A nanobody against the bacterial ribonuclease VapC

The nanobody covered a patch of VapC built from helices and their adjoining loops, where nonpolar side chains and prolines lay among charged and polar groups. Everything said here about structure and binding comes from computed predictions, with nothing measured.

The target sequence: MTVAPTHLLDTSVYSQVLKPRPLPSVVRRWQQLGDDRLAISSICEAELLYGLALRGSERLYASYERALKDRLRMFAVDRAVAVAFAASKAAQREKGRMVADLDLLIAATAKAHGLVVATTNAKHFNLLEGLAVEDWSQ

The starting nanobody: EVQLVESGGGLVQPGGSLRLSCTASGMSAVFASMGWYRQAPGNQRELAATIDFNGDTDYADSVKGRFTISRDKNTVYLQMNSLKPEDTAVYYCHLEALYDDDSSPEYWGQGTQVTVSS

Backbone model:
Amino acid sequence: MTVAPTHLLDTSVYSQVLKPRPLPSVVRRWQQLGDDRLAISSICEAELLYGLALRGSERLYASYERALKDRLRMFAVDRAVAVAFAASKAAQREKGRMVADLDLLIAATAKAHGLVVATTNAKHFNLLEGLAVEDWSQ
Amino acid sequence: EVQLVESGGGLVQPGGSLRLSCTASGMSAVFASMGWYRQAPGNQRELAATIDFNGDTDYADSVKGRFTISRDKNTVYLQMNSLKPEDTAVYYCHLEALYDDDSSPEYWGQGTQVTVSS
């Protein structure tokens, strides 16, 4: 079965798996699309793992290994992503805007692979031109 | 279409061990509760073990300490140790989707036979 991803999850959606009460809107969208349609950036993985390291919880790390590790296709920051990132960051600087580099790298990953960013924090991505964004908070 | 495929059943002597596995396809099981029910001839189907998406487990009293449920992604496992003839049954994989105010859909596997006999 050959299915290509259509959506790139940011950390706000990806981390819902580790919450005691995930947002119903995220649960519904994730189930409707299925794992094969979802991907993450290596940046998103790094952010999740950093949060686990800060908590120092063996239970949460076990939940990550059980539920998330190796579940979704993961895209690295390769040359195509770097090119998209550089262009996006230069454009934001020209407009006098400050967007966090990690959000720009996630967005660049989505642009490079033609993916829709799924997020519960659409405001983080609304200023980025040429980016398809879905708000999974509702 | 959602499908649950079980494997790992068979014939074993009393005191032996078996490991069942069940893989869900056709949906993400990341937010689902998964588990195993069993049905001996002439009996009703009964819970053996469940594990929810948070990792919280529940076991029938008759199997506590002998069976261990675990999961990895869309696959649930049942490690059955110290098997007794009373454990002889068809074991069915079960998946219950977490959420939706309207319903929590349930799915069942075809079953795998476990026989504990001298």

Residues are numbered sequentially along each chain, without an antibody scheme. At the outset, the binder's CDR1 laid V30 and F31 against the target's V17 and W30, and its S28 hydrogen-bonded to the target's D35. In CDR3, Y99 rested on the target's V27 and Q31, while framework residues K73 and N74 held the target between E65 and R71. Each variant was compared with the parent, the best design up to that point.

Consider first S28N, F31M and Y99H, which together worsened predicted binding. The variant had no reliable pose. It had altered a hydrogen-bonding serine and two aromatic contacts at once, so the blame could not be divided.

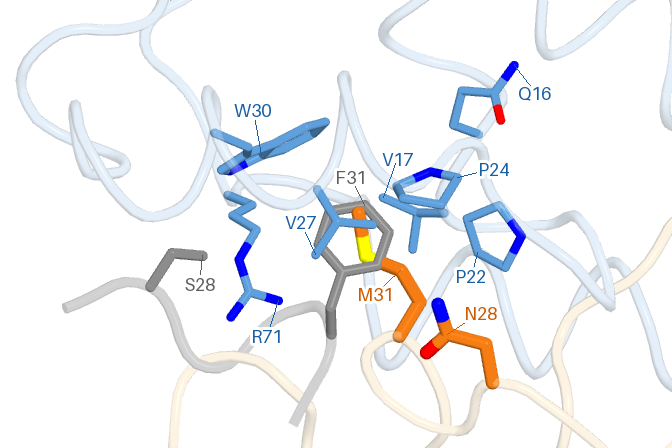
F31M and S28N near the target's V17, W30 and R71, with old side chains gray, new ones orange and target residues blue. Only one of the repeated predictions is pictured each time, with dashes for its possible hydrogen bonds; some don't hold up in repeat predictions, and the text doesn't count them.

The model said that N54L with L98K strengthened the interface. In CDR2, leucine kept the asparagine's backbone hydrogen bond to the target's R66 and added packing on its P20, while position 98 only grazed the target's V27 either way. A nonpolar side chain against a proline ring was the likelier source of the gain. This variant became the parent.

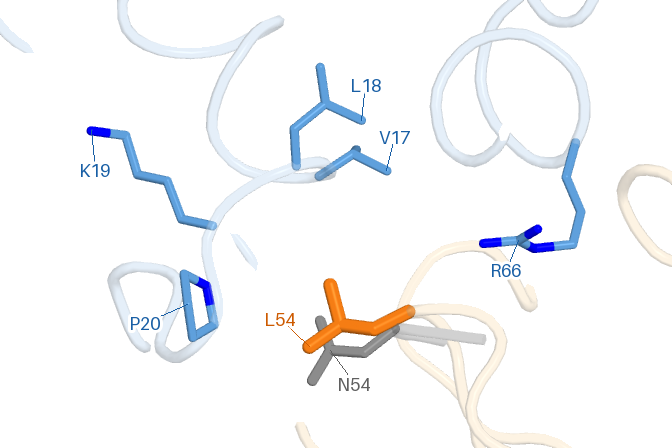
N54L beside the target's L18, P20 and R66.

Incorporating D52S and F53S boosted predicted affinity. Neither serine made a lasting contact, and the phenylalanine's packing on the target's P22 was lost. However, the binder's L54 gained packing on the target's L18 and a backbone hydrogen bond to S63, and the binder's S28 reached the target's R71. Smaller neighbors may have let the leucine settle in. Both mutations were kept.

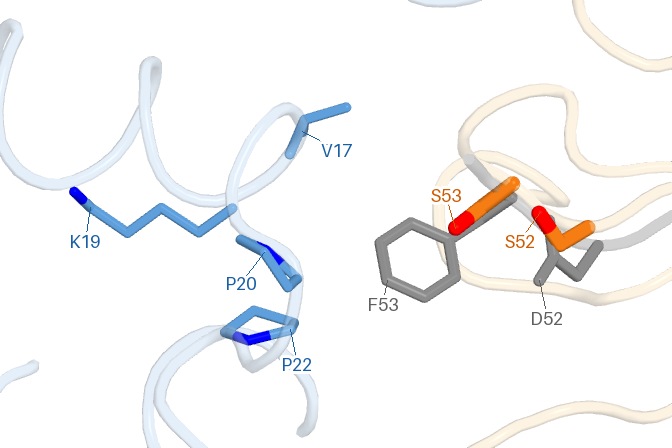
F53S and D52S near the target's P20 and P22.

The variant with M27Q and F31W was weighed against the parent, and its predicted binding was worse. Glutamine packed on the target's Q31, and tryptophan touched more of the target than phenylalanine had, including V26. Yet the binder's S28 and K73 lost hydrogen bonds to the target's R71. Perhaps the larger ring nudged the binder out of register. The parent stayed.

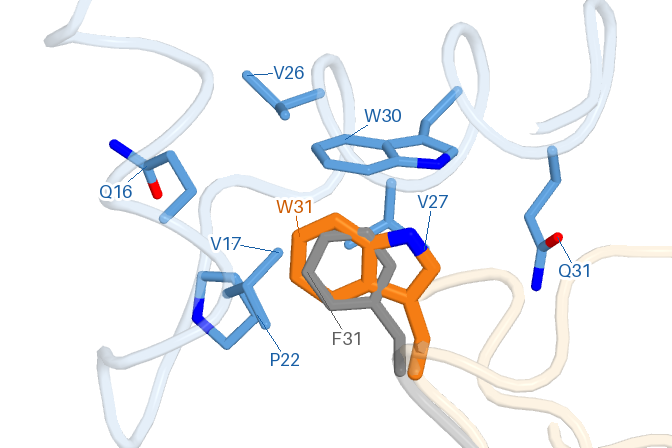
F31W among the target's V17, V26, V27 and W30.

Our model suggested that A97V with S103D enhanced recognition of the target. Valine only brushed the target's V27 and Q31, but aspartate formed a salt bridge with its R28, where serine had made no stable contact. That charge pairing plausibly explained the gain, and both mutations were carried forward.

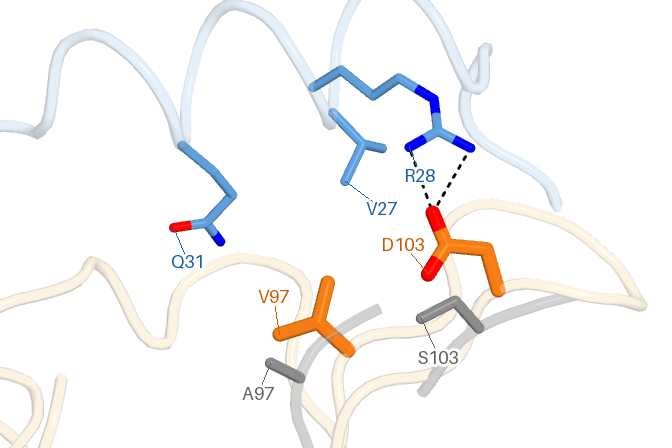
A97V and S103D with the target's V27, R28 and Q31.

Next came D102E and P105T, which left predicted binding about the same. Neither CDR3 position engaged the target before or after, and the binder's K73 merely traded one contact for another. The parent was retained.

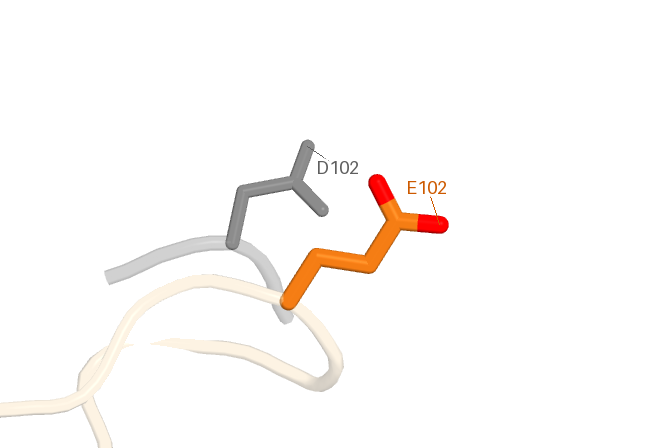
D102E, with no target residue near enough to draw.

According to the model, L54E with Y99R greatly weakened the interface. Glutamate gave up the packing on the target's L18 and the bond to S63. Arginine lost the tyrosine's hold on the target's V27, R28 and Q31, and the binder's D103 lost its salt bridge. Charges probably suited neither site, one nonpolar and the other beside a target arginine.

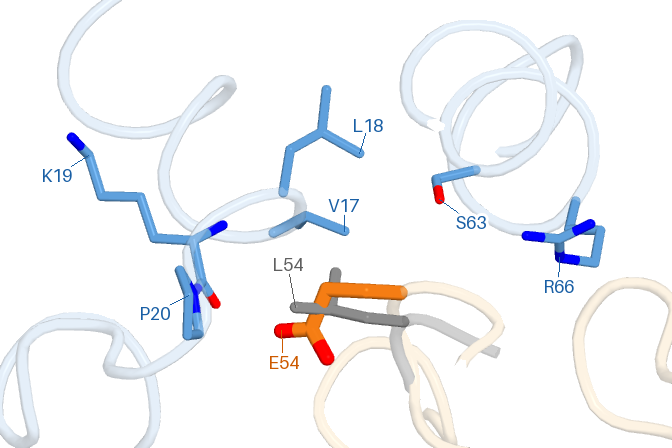
L54E near the target's L18, S63 and R66.

Incorporating F31V, Y99F and D103S sharply reduced predicted affinity. The pose shifted: valine fell short of the target's W30, phenylalanine moved toward its P22 and P24, and serine could not keep the salt bridge. The binder's S28 also lost its bonds to the target's D35 and R71. Even the conservative Y99F could not be judged alone amid so much change.

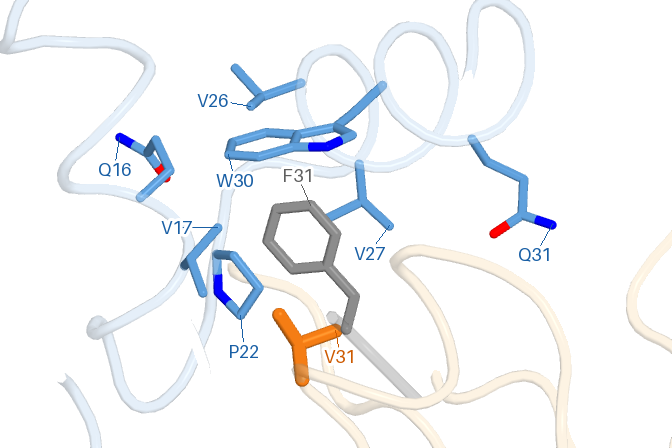
F31V among the target's V17, P22, V27 and W30.

The variant carrying S28L, V30Y and Y99F was predicted to bind far worse than the parent. No dependable pose emerged. Leucine lacked serine's hydrogen-bonding hydroxyl, and tyrosine may have been too bulky for valine's place against the target's V17, W30 and R71.

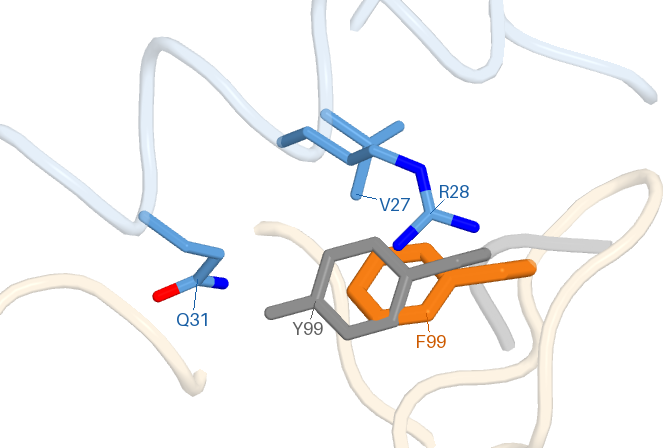
Y99F, overlaid on the parent's pose, by the target's V27, R28 and Q31.

Our model suggested that F31V, G55N and Y99M severely hindered recognition. Again the binder could not be placed with confidence. Glycine had only skimmed the target's R66, so the loss of two well-packed aromatic rings seemed the more likely cause.

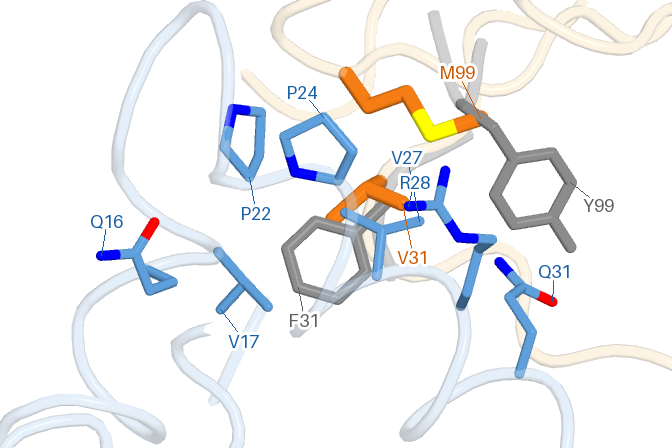
F31V and Y99M near the target's V17, V27 and Q31.

Take A32P, L54N and K98L, which made predicted binding much worse. The pose was too uncertain to read contacts from. Two mutations restored starting residues, removing the leucine that had packed on the target's L18. Proline, though at a position without lasting contacts, may have strained the backbone beside the binder's F31.

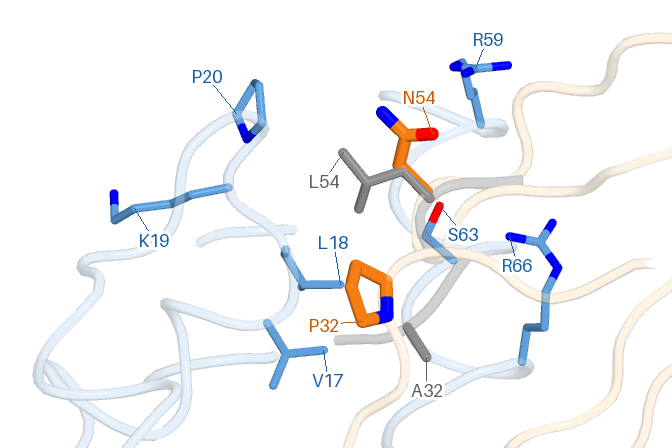
L54N and A32P, overlaid on the parent's pose, near the target's L18, P20 and R66.

In the model, S53F with Y99G weakened the interface drastically. Phenylalanine regained its packing on the target's P22, but glycine kept none of the tyrosine's contacts, and the binder's D103 parted from the target's R28. This hinted that the tyrosine also helped position the rest of CDR3.

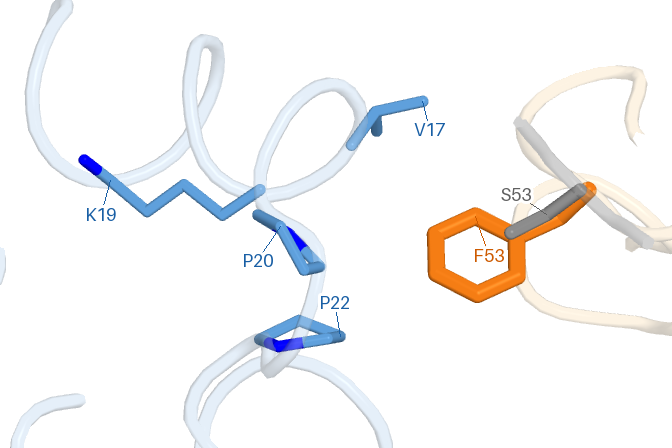
S53F beside the target's P20 and P22.

Introducing L54F and Y99D lowered predicted affinity steeply. Phenylalanine packed along the target's L18, K19 and P20 but lost the bond to S63. Aspartate scarcely reached the target, and the binder's D100 and D103 both lost salt bridges to the target's R28. An extra negative charge evidently did not stand in for the ring.

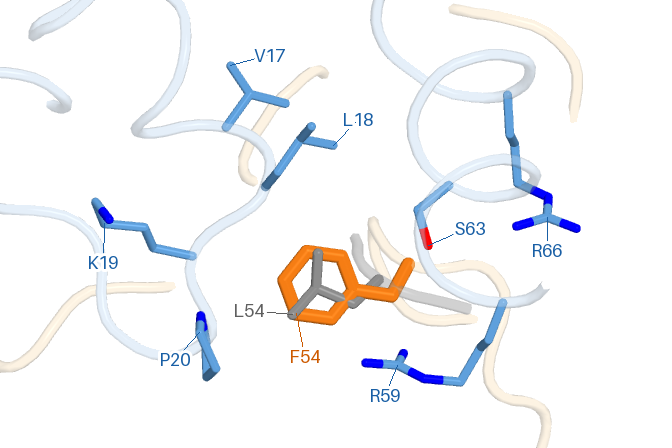
L54F along the target's L18, K19 and P20.

Set against the parent, the variant with S28G and D103S was computed to bind far worse. Glycine lost the serine's hydrogen bonds to the target's Q31, D35 and R71, and neither binder position 100 nor 103 still paired with the target's R28. Two polar anchors had gone together, and either could have mattered.

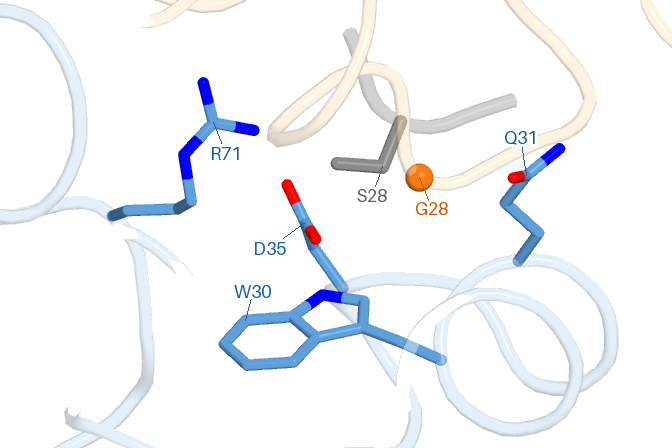
S28G near the target's Q31, D35 and R71.

Our model suggested that S28F with D100P strongly impaired recognition. Phenylalanine made only glancing contact where serine had hydrogen-bonded, and proline exchanged a salt bridge for packing on the target's P24. The binder's D101 picked up the target's R28, but its L54 and K73 lost backbone bonds. A large ring seemed a poor match for the serine's polar site.

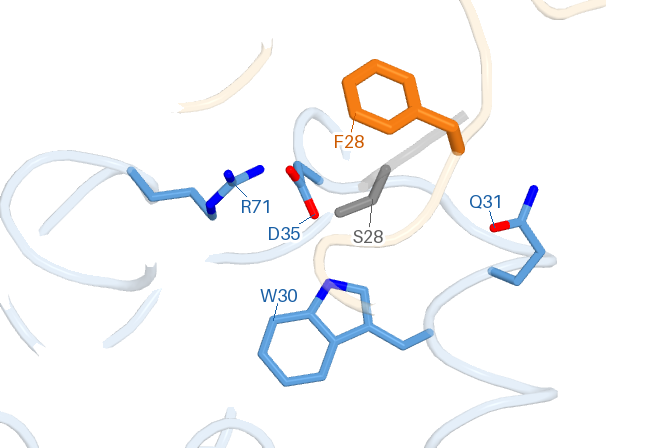
S28F near the target's W30, D35 and R71.

Consider F31D with S53P, which greatly worsened predicted binding. No trustworthy pose was found. Aspartate put a charge where phenylalanine had nestled among the target's V17, P22, V27 and W30, a likely penalty, and proline may have distorted CDR2 as well.

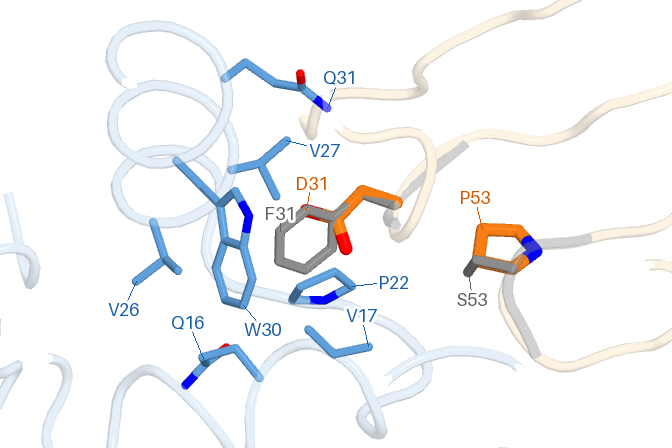
F31D and S53P, overlaid on the parent's pose, with the target's V17, P22, V27 and W30.

The model said that S33T, E96V and P105T strengthened the interface. None of these positions held the target before or after, although the binder's V97 now packed on the target's Q31. The contacts offered little explanation, and an indirect effect on loop shape was only a guess. All three mutations were kept.

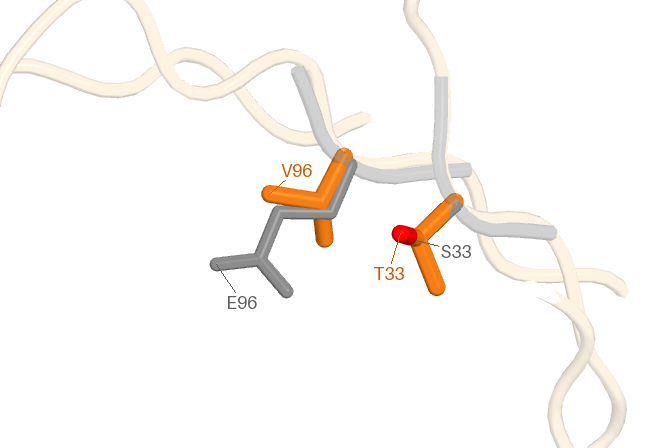
S33T and E96V, with no target residue close enough to show.

That variant was the best overall, with a confidently modelled interface and far better predicted binding than the start. It carried S33T, D52S, F53S, N54L, E96V, A97V, L98K, S103D and P105T.

The final sequence: EVQLVESGGGLVQPGGSLRLSCTASGMSAVFATMGWYRQAPGNQRELAATISSLGDTDYADSVKGRFTISRDKNTVYLQMNSLKPEDTAVYYCHLVVKYDDDDSTEYWGQGTQVTVSS

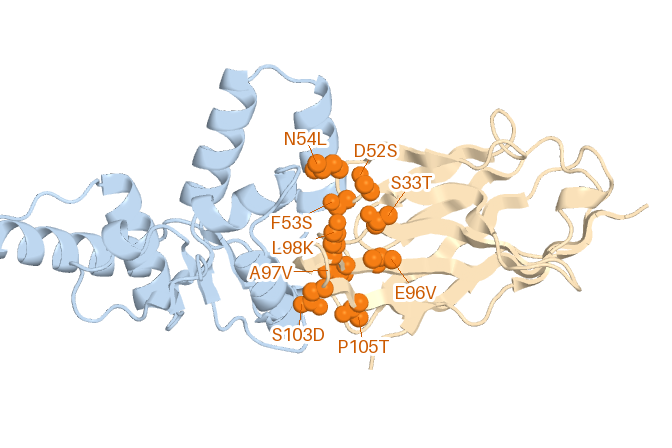
The final complex, with the target pale blue, the binder pale orange and side chains that differ from the start as orange spheres.

So what did VapC want? The predictions favored valine at binder position 30 and phenylalanine at 31, filling the nonpolar patch around the target's V17 and W30. They favored a small hydrogen-bonding serine at 28, facing the target's D35, and leucine at 54, on the target's L18 and P20, with serines just before it. In CDR3 they favored tyrosine at 99, lying across the target's V27, R28 and Q31, and aspartate at 103, paired with that arginine. The framework's K73 and N74 supplied further hydrogen bonds but were never varied.

The predictions disfavored charges at binder positions 31, 54 and 99, larger or smaller residues at 28 and 31, and every replacement tried for Y99. Because mutations always came in groups, these preferences remained inferences. Touching more of the target was not enough: the favored designs added packing and charge pairing while keeping their aromatic anchors and most of their hydrogen bonds.